Mutations in an antibody against a small, acid-soluble spore protein

Target, small, acid-soluble spore protein (alpha/beta type, from Bacillota): MPKNAKSPSGKGKQKKPKELTPLDRLKLEIAKELGLAEKIASAGWAELTAAESGRLGGVLNRRLKELQLAIGPKGTLIPTAKS
Starting antibody, heavy and light variable domains: VH: QVQLVQSGAEVKKPGSSVKVSCKASGGTFSNYIFGWVRQAPGQGLEWVGSVLMFNGVANYARKFQGRVTITADKSSNIAYMELTSLRFEDTAVYYCARGPLYYDPDSDYDDDDDQEVWGQGTTVTVSS VL: QSALTQPPSASGSPGQSVTISCTGTYNDPVYLDYASWYQQHAGKVPKLMIFETSMRASGVPDRFSGSKSGNTASLTVSGLQAEDEADYYCSSFPLFKLMWVFGGGTKLTVL

The predicted pose of the binder on its target:
Amino acid sequence: MPKNAKSPSGKGKQKKPKELTPLDRLKLEIAKELGLAEKIASAGWAELTAAESGRLGGVLNRRLKELQLAIGPKGTLIPTAKS
Amino acid sequence: QVQLVQSGAEVKKPGSSVKVSCKASGGTFSNYIFGWVRQAPGQGLEWVGSVLMFNGVANYARKFQGRVTITADKSSNIAYMELTSLRFEDTAVYYCARGPLYYDPDSDYDDDDDQEVWGQGTTVTVSS
Amino acid sequence: QSALTQPPSASGSPGQSVTISCTGTYNDPVYLDYASWYQQHAGKVPKLMIFETSMRASGVPDRFSGSKSGNTASLTVSGLQAEDEADYYCSSFPLFKLMWVFGGGTKLTVL
């Protein structure tokens, strides 16, 4: 592999692919597991019922706890206080 | 540039255990995932397990559940994979690989800290 | 079955294009969002070619491209060259499951 970013500096680099924060990616993974991904894609997040939003939020919290992660700034995921 | 250097080849008897090390050198510490992948002779790549470096949270492929332990030593920058109750079918090259927890849209992918890196592989031979 | 499914082989003549498919299967849902592709020459360590479905890793020529439709990812190798003869693996790493899933591999032969 080329050394540290010393390939042509910025030139020829691909545009960064990420449009989603780590939190957004986790939410979409969960939405797919819950069968909500198509509804979100076609109608948006606001069209989720309270029950659907609650299920997604519950799974999200459980998954974050299992990974020992918390929500950080700008939709990042950061370690919980346990070191 | 970051390199992963794995421990040397091992010859083991059935029923014994092996512990393979993977040391990261160079670069700076950040939030990484270490993955362990094996490849038996003439076979494809097979995931064994993964660990978050910063907290030691691990997950294992079902096939290895109960026989594998993957750990991380943050202070030495070494990940370990221990496989117990070895069988002839465990004969393989065992690779470690390191990647970021996520691709930060604000970071340069060519940064050493953001690149996926593979170790050279450790051959484990199970023979009587 | 919990693996990604790839054809066991693919082939093409020099200068042609070849597409290798990768489809998710059942049991533990595998999400092909952010799929990766690896090239492995015989006796070598796997090399990351494509990540995030369509992004080329550093130093990978633009004749390698990736795409996704539904639960199927595709690797296209255009302008096929002799050195492209290798095994190709698709992979998925659902970010928060700590699962690193590989397809069974495709042996690409350049005729």

The target belongs to a family of proteins that coat and protect DNA in bacterial spores. The site offers two helices, with greasy residues such as L26, V59 and L67 set among charged ones such as R25, E29, K32, E33 and R63. Beside them lie strand residues L69, L77 and P79, and loops rich in lysine. All structures and all binding outcomes here are computed; none is measured. Antibody residues are numbered sequentially along each chain. Each candidate is compared with the baseline, the best design so far.

The first candidate is L52W + D104L, both in the heavy chain. L52, in CDR-H2, only grazes target L67, and D104, in CDR-H3, has no steady contact. What L52W + D104L produces, where the target is concerned, is weaker predicted binding, so the baseline stays. The model gives no dependable placement for either new side chain, so the contacts offer no explanation.

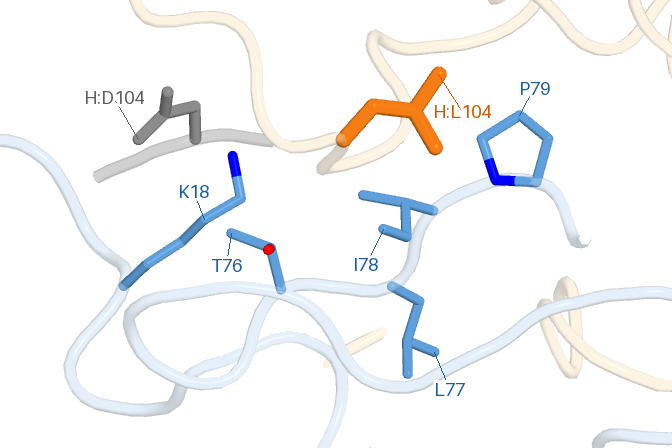
Heavy D104L laid onto the earlier design's pose, near target K18, T76, L77, I78 and P79, with the old side chain gray, the new one orange and target residues blue. The close-ups each come from a single predicted structure, whose polar contacts are dashed; only those that persist from model to model count as bonds in the text.

Next comes heavy F54V + heavy N55Y + light M55W. In CDR-H2, F54 packs against target L69 and P79, while the N55 side chain hydrogen-bonds to the backbone of L67. In CDR-L2, M55 rests on Q14 and P17. Predicted binding to the target is what is examined for this variant, and the result is a loss relative to the baseline, which is kept. The new pose is too uncertain to read. Valine is smaller than phenylalanine and may fill less space over L69 and P79, but the three mutations cannot be separated.

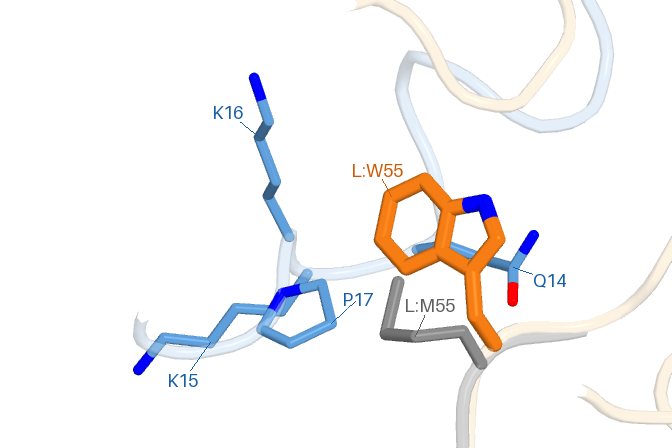
Light M55W beside target Q14, K15, K16 and P17.

The next candidate changes only the light chain: Y31N + M55Y + F96Y. Y31, in CDR-L1, packs on target K32; M55 covers Q14 and P17; F96, in CDR-L3, sits on L26. Summary line: Y31N + M55Y + F96Y and predicted binding to the target. Direction: none, or nearly so, and the baseline stays. N31 makes only slight contact, and Y55 moves to K16 and P17. Y96 reaches L26, E29, E33 and R63, and its backbone hydrogen-bonds to E29. The pose shifts and light D33 loses its salt bridge with K32, so gains and losses may offset each other.

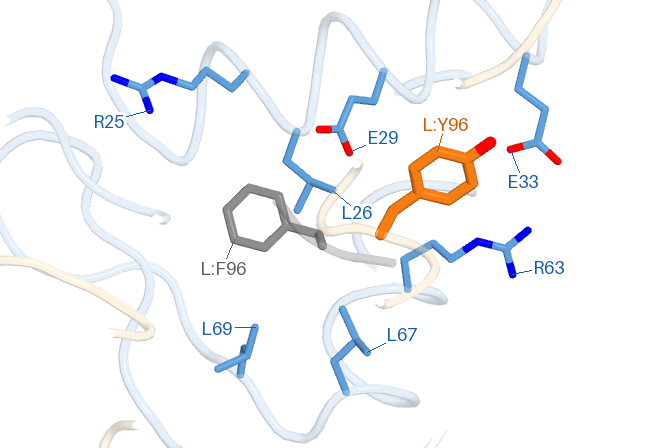
Light F96Y beside target R25, L26, E29, E33, R63, L67 and L69.

Now heavy N55I + light Y31Q + light Y34Q. The N55 side chain bonds to the backbone of target L67, Y31 packs on K32, and Y34, also in CDR-L1, packs on R25. According to the prediction, this variant binds the target worse than the baseline, which carries on unchanged. No reliable pose emerges. Isoleucine cannot make a side-chain hydrogen bond and glutamine has no aromatic ring, so either loss may contribute.

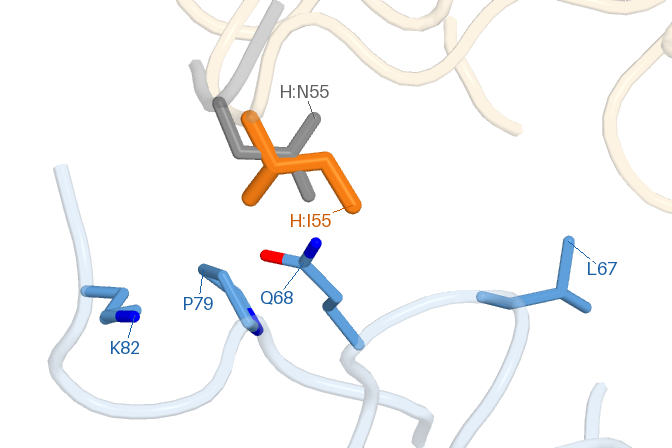
Heavy N55I beside target L67, Q68, P79 and K82.

A single mutation follows: light K97R. K97, in CDR-L3, forms a salt bridge with target E33. What K97R produces, where the target is concerned, is tighter predicted binding, and it becomes the baseline. R97 keeps the salt bridge. The pose also shifts: light F96 now packs on V59 and its backbone bonds to R63, while heavy L52 packs on L67. Arginine spreads its positive charge over a larger group than lysine does, which may suit this acidic spot.

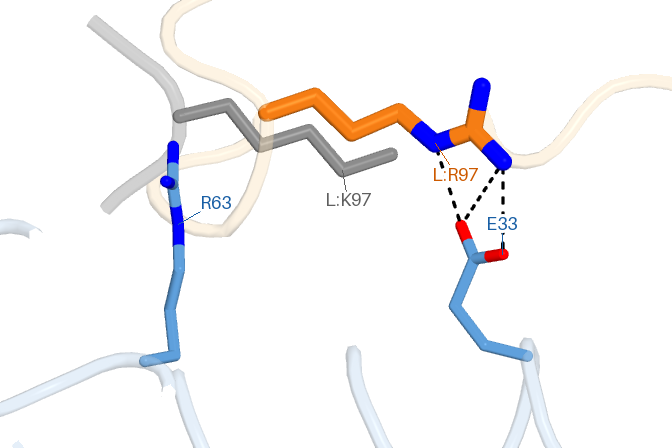
Light K97R beside target E33 and R63.

Next is N31T + A97Y in the heavy chain. N31, in CDR-H1, packs on target P79; A97, in CDR-H3, has no steady contact. Binding is again what is examined, and the predicted result is a loss relative to the baseline, which is retained. T31 loses P79 and Y97 finds no steady partner. Light F96 leaves E29, I30 and E33 for L67 and L77, a move that probably costs more than it returns.

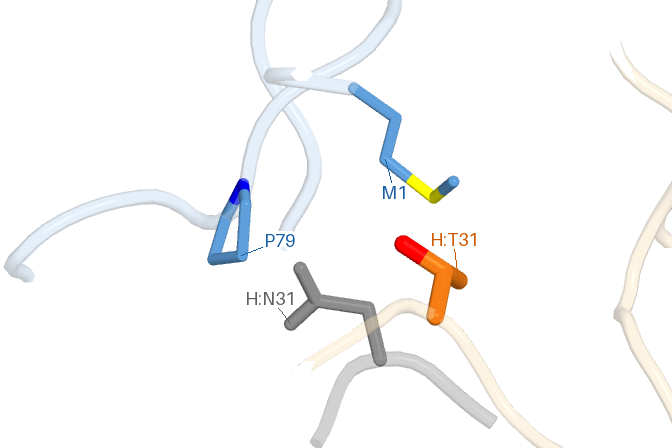
Heavy N31T beside target M1 and P79.

Heavy D111I + light R56S comes next. D111, in CDR-H3, has no steady contact, and R56, in CDR-L2, bonds through its backbone to target Q14. Summary line: D111I + R56S and predicted binding to the target. Direction: none to speak of; the baseline holds. I111 still lacks a steady contact and S56 merely brushes Q14. The Q14 bond therefore seems to contribute little.

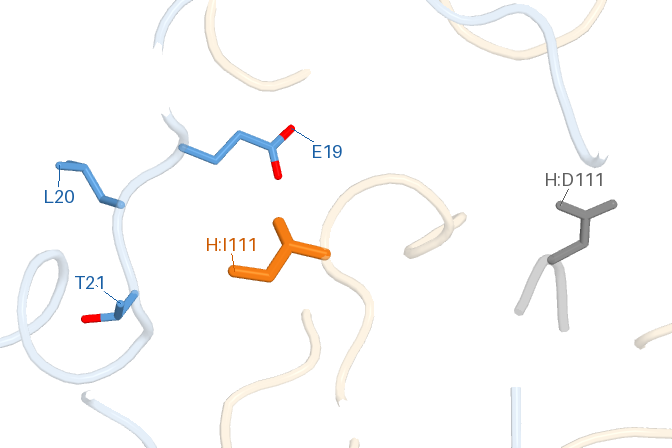
Heavy D111I, with the old binder laid onto the new pose, near target E19, L20 and T21.

Then heavy Y102W + light F51L. Y102, in CDR-H3, lightly touches target L77, and F51, a framework residue, has no steady contact. According to the prediction, this variant binds the target about as well as the baseline, which is not replaced. W102 packs on L77 and P79, and L51 on N4. These added contacts bring no predicted gain, and the contacts don't show why.

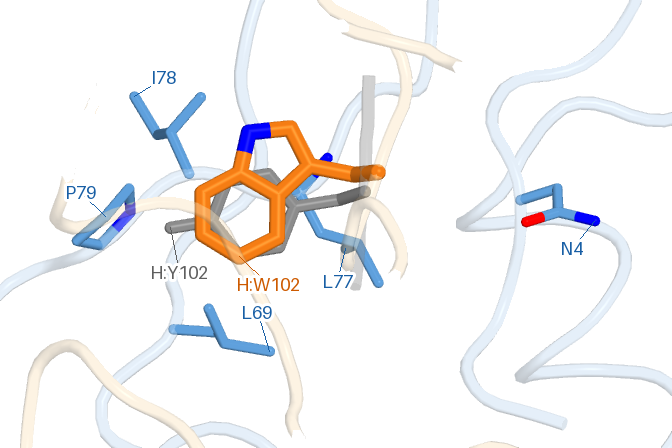
Heavy Y102W beside target N4, L69, L77, I78 and P79.

The next pair lies in CDR-L3: light P94S + F96Y. P94 skims target E29. F96 packs on L26, E29, I30, E33, V59 and R63, with backbone bonds to E29 and R63. What P94S + F96Y produces, where the target is concerned, is much tighter predicted binding, and the pair enters the baseline. S94 now hydrogen-bonds to E29, while Y96 keeps every contact F96 had. Heavy N55 also gains a bond to Q68. The new polar contact at E29 is a plausible contributor, but the two mutations are not isolated.

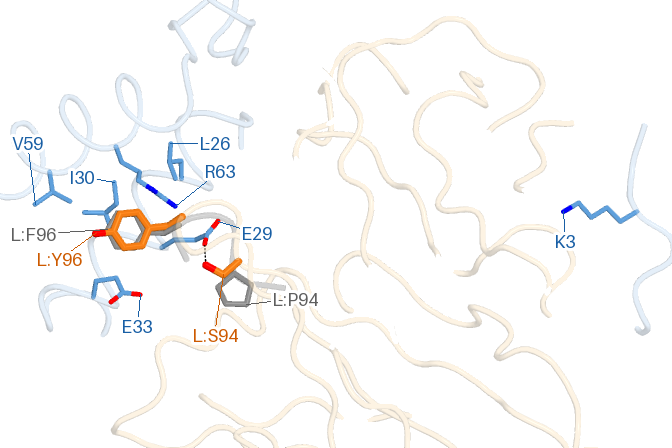
Light F96Y and P94S beside target K3, L26, E29, I30, E33, V59 and R63.

Heavy Y109P is tested alone. Y109, in CDR-H3, has no steady contact with the target. Examined for predicted binding, the variant comes out at rough parity with the baseline, which stays. P109 only brushes S7 and K16, which fits a position that carries little of the interface.

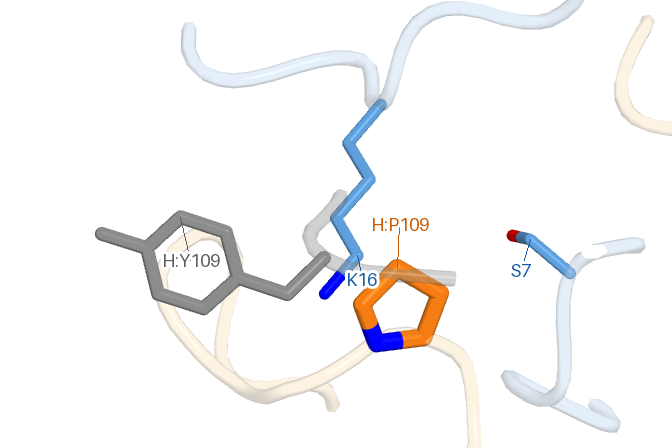
Heavy Y109P beside target S7 and K16.

Now heavy D104T + heavy D112R + light Y31I. D104 lightly touches target K16 and T76, D112 has no steady contact, and Y31 packs on L28, E29 and K32. Summary line: D104T + D112R + Y31I and predicted binding to the target. Direction: essentially none, with the baseline unchanged. T104 still touches T76, R112 reaches nothing steadily, and I31 packs on the same three residues as Y31. Greasy bulk may be enough at light 31.

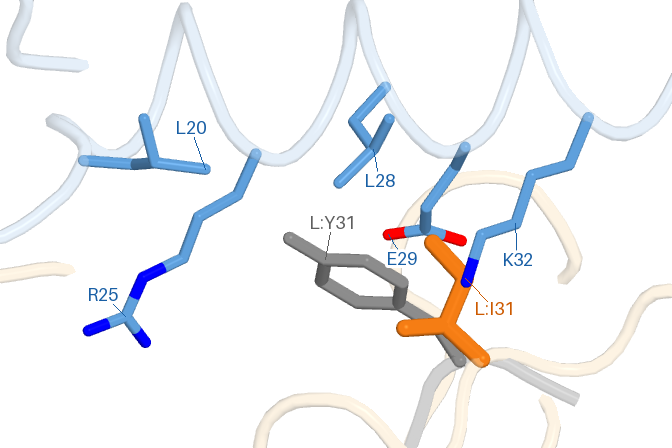
Light Y31I beside target L20, R25, L28, E29 and K32.

Heavy D110E + light Y96N follows. D110, in CDR-H3, lightly touches target K13; Y96 holds its broad patch from L26 to R63, with backbone bonds to E29 and R63. According to the prediction, this variant binds the target worse than the baseline, which remains. E110 has no steady contact. N96 gains side-chain bonds to E33 and R63 but no longer packs on I30, E33 or V59, and its backbone bond to R63 is gone. Losing the aromatic ring likely hurts, though D110E came along with it.

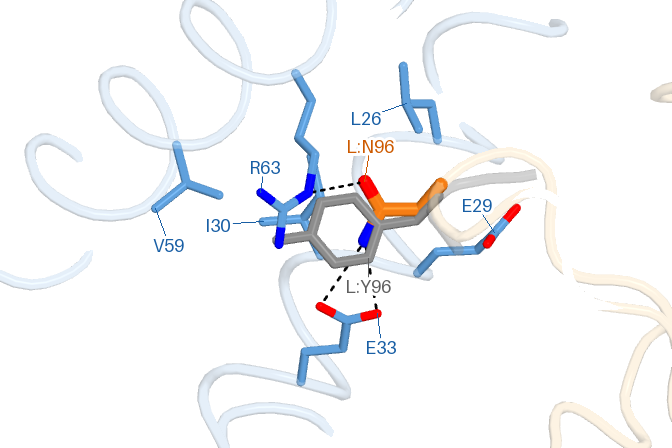
Light Y96N beside target L26, E29, I30, E33, V59 and R63.

Next, heavy N55S + light P29V + light L32I. The N55 side chain bonds to the backbone of target L67 and to Q68, and also packs on Q68. In CDR-L1, P29 grazes E33 and L32 has no steady contact. What this trio produces, where the target is concerned, is tighter predicted binding, and it becomes the baseline. S55 keeps only the packing on Q68, V29 still grazes E33, and I32 touches nothing steadily. Heavy Y102 now packs on L26. Two hydrogen bonds have gone, so the contacts don't explain the gain, and no one mutation can claim it.

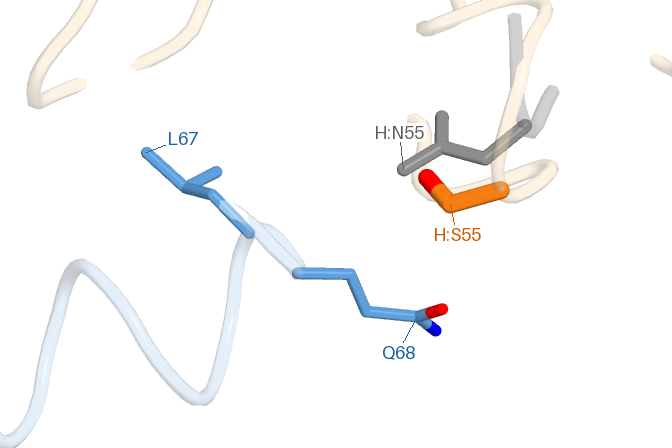
Heavy N55S beside target L67 and Q68.

Light R56N comes alone. The R56 backbone bonds to target Q14. Examined for predicted binding, R56N gives near parity with the baseline, which is kept. N56 only brushes Q14, so losing that bond again appears to cost little.

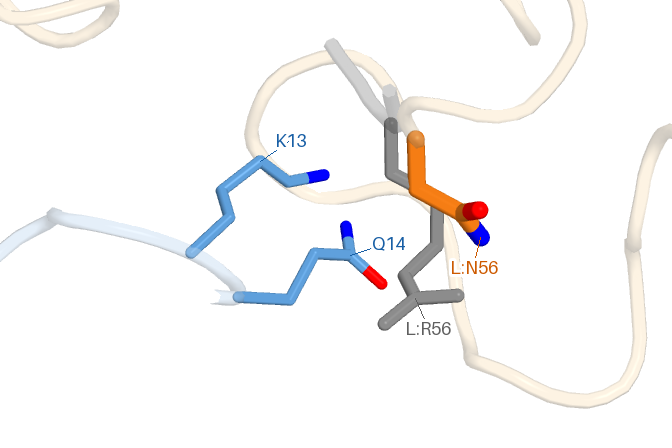
Light R56N beside target K13 and Q14.

Light S94A + L95T returns to CDR-L3. S94 hydrogen-bonds to target E29; L95 packs on L67 and bonds through its backbone to E29. Summary line: S94A + L95T and predicted binding to the target. Direction: sharply downward, so the baseline stays. A94 merely grazes E29. T95 keeps the backbone bond but loses L67. Alanine has no hydroxyl and threonine is less greasy than leucine; either change, or both, could be responsible.

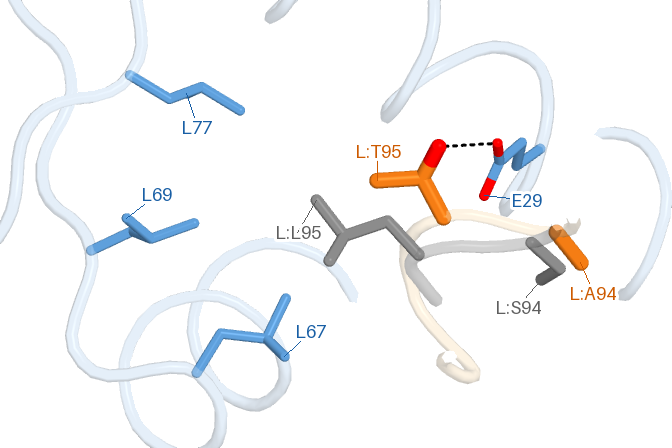
Light L95T and S94A beside target E29, L67, L69 and L77.

Heavy D108Y + light R56H is next. D108, in CDR-H3, forms a salt bridge with target K13, and the R56 backbone bonds to Q14. According to the prediction, this variant binds the target about as well as the baseline, which stands. Y108 packs on K13 instead, H56 only touches Q14, and the heavy D104 backbone gains a bond to K16. Packing on K13 may make up for the lost charge pair.

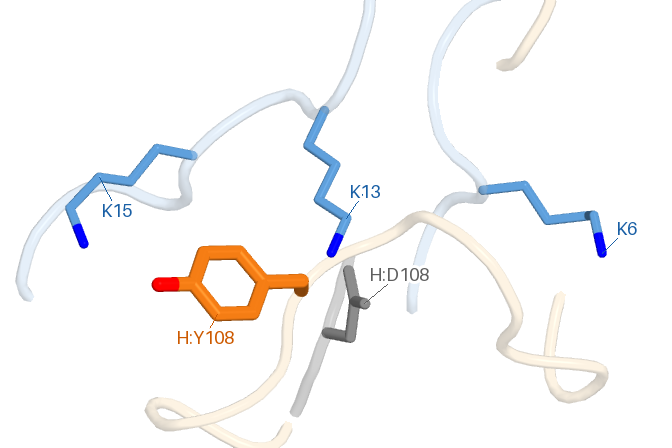
Heavy D108Y beside target K6, K13 and K15.

The overall best is therefore the baseline set by N55S + P29V + L32I, which also carries K97R, P94S and F96Y. Its predicted binding is far better than that of the starting antibody, and its interface is modelled with confidence.

Final antibody, heavy and light variable domains: VH: QVQLVQSGAEVKKPGSSVKVSCKASGGTFSNYIFGWVRQAPGQGLEWVGSVLMFSGVANYARKFQGRVTITADKSSNIAYMELTSLRFEDTAVYYCARGPLYYDPDSDYDDDDDQEVWGQGTTVTVSS VL: QSALTQPPSASGSPGQSVTISCTGTYNDVVYIDYASWYQQHAGKVPKLMIFETSMRASGVPDRFSGSKSGNTASLTVSGLQAEDEADYYCSSFSLYRLMWVFGGGTKLTVL

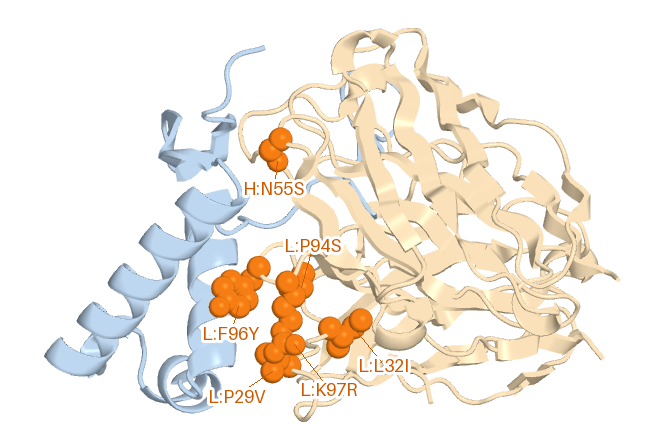
The whole final complex, target pale blue and binder pale orange, with side chains that differ from the start shown as orange spheres.

What does this target want from a binder? The predictions favor a light-chain CDR-L3 centered on E29 and E33. Position 97 wants a positive charge, with arginine preferred to lysine, the clearest lesson because that mutation was tested alone. Position 96 favors a broad aromatic residue across L26, I30 and V59; asparagine there accompanies a loss. Position 94 appears to want a small hydroxyl side chain near E29, and position 95 a greasy one against L67, though those two were changed together. In the heavy chain, F54 over L69 and P79 looks worth keeping, and position 55 seems to favor small polar residues: tyrosine and isoleucine appear in losing combinations, serine in a winning one. Light 56 tolerates every replacement tried, and light 31 seems to accept asparagine or isoleucine, so neither is a promising place to seek large gains. The predictions advise against trading away the aromatic ring at light 96, the hydroxyl at light 94 together with the leucine at 95, or the small side chain at heavy 55. They also caution that extra contacts, as with heavy Y102W, need not bring any gain in predicted affinity.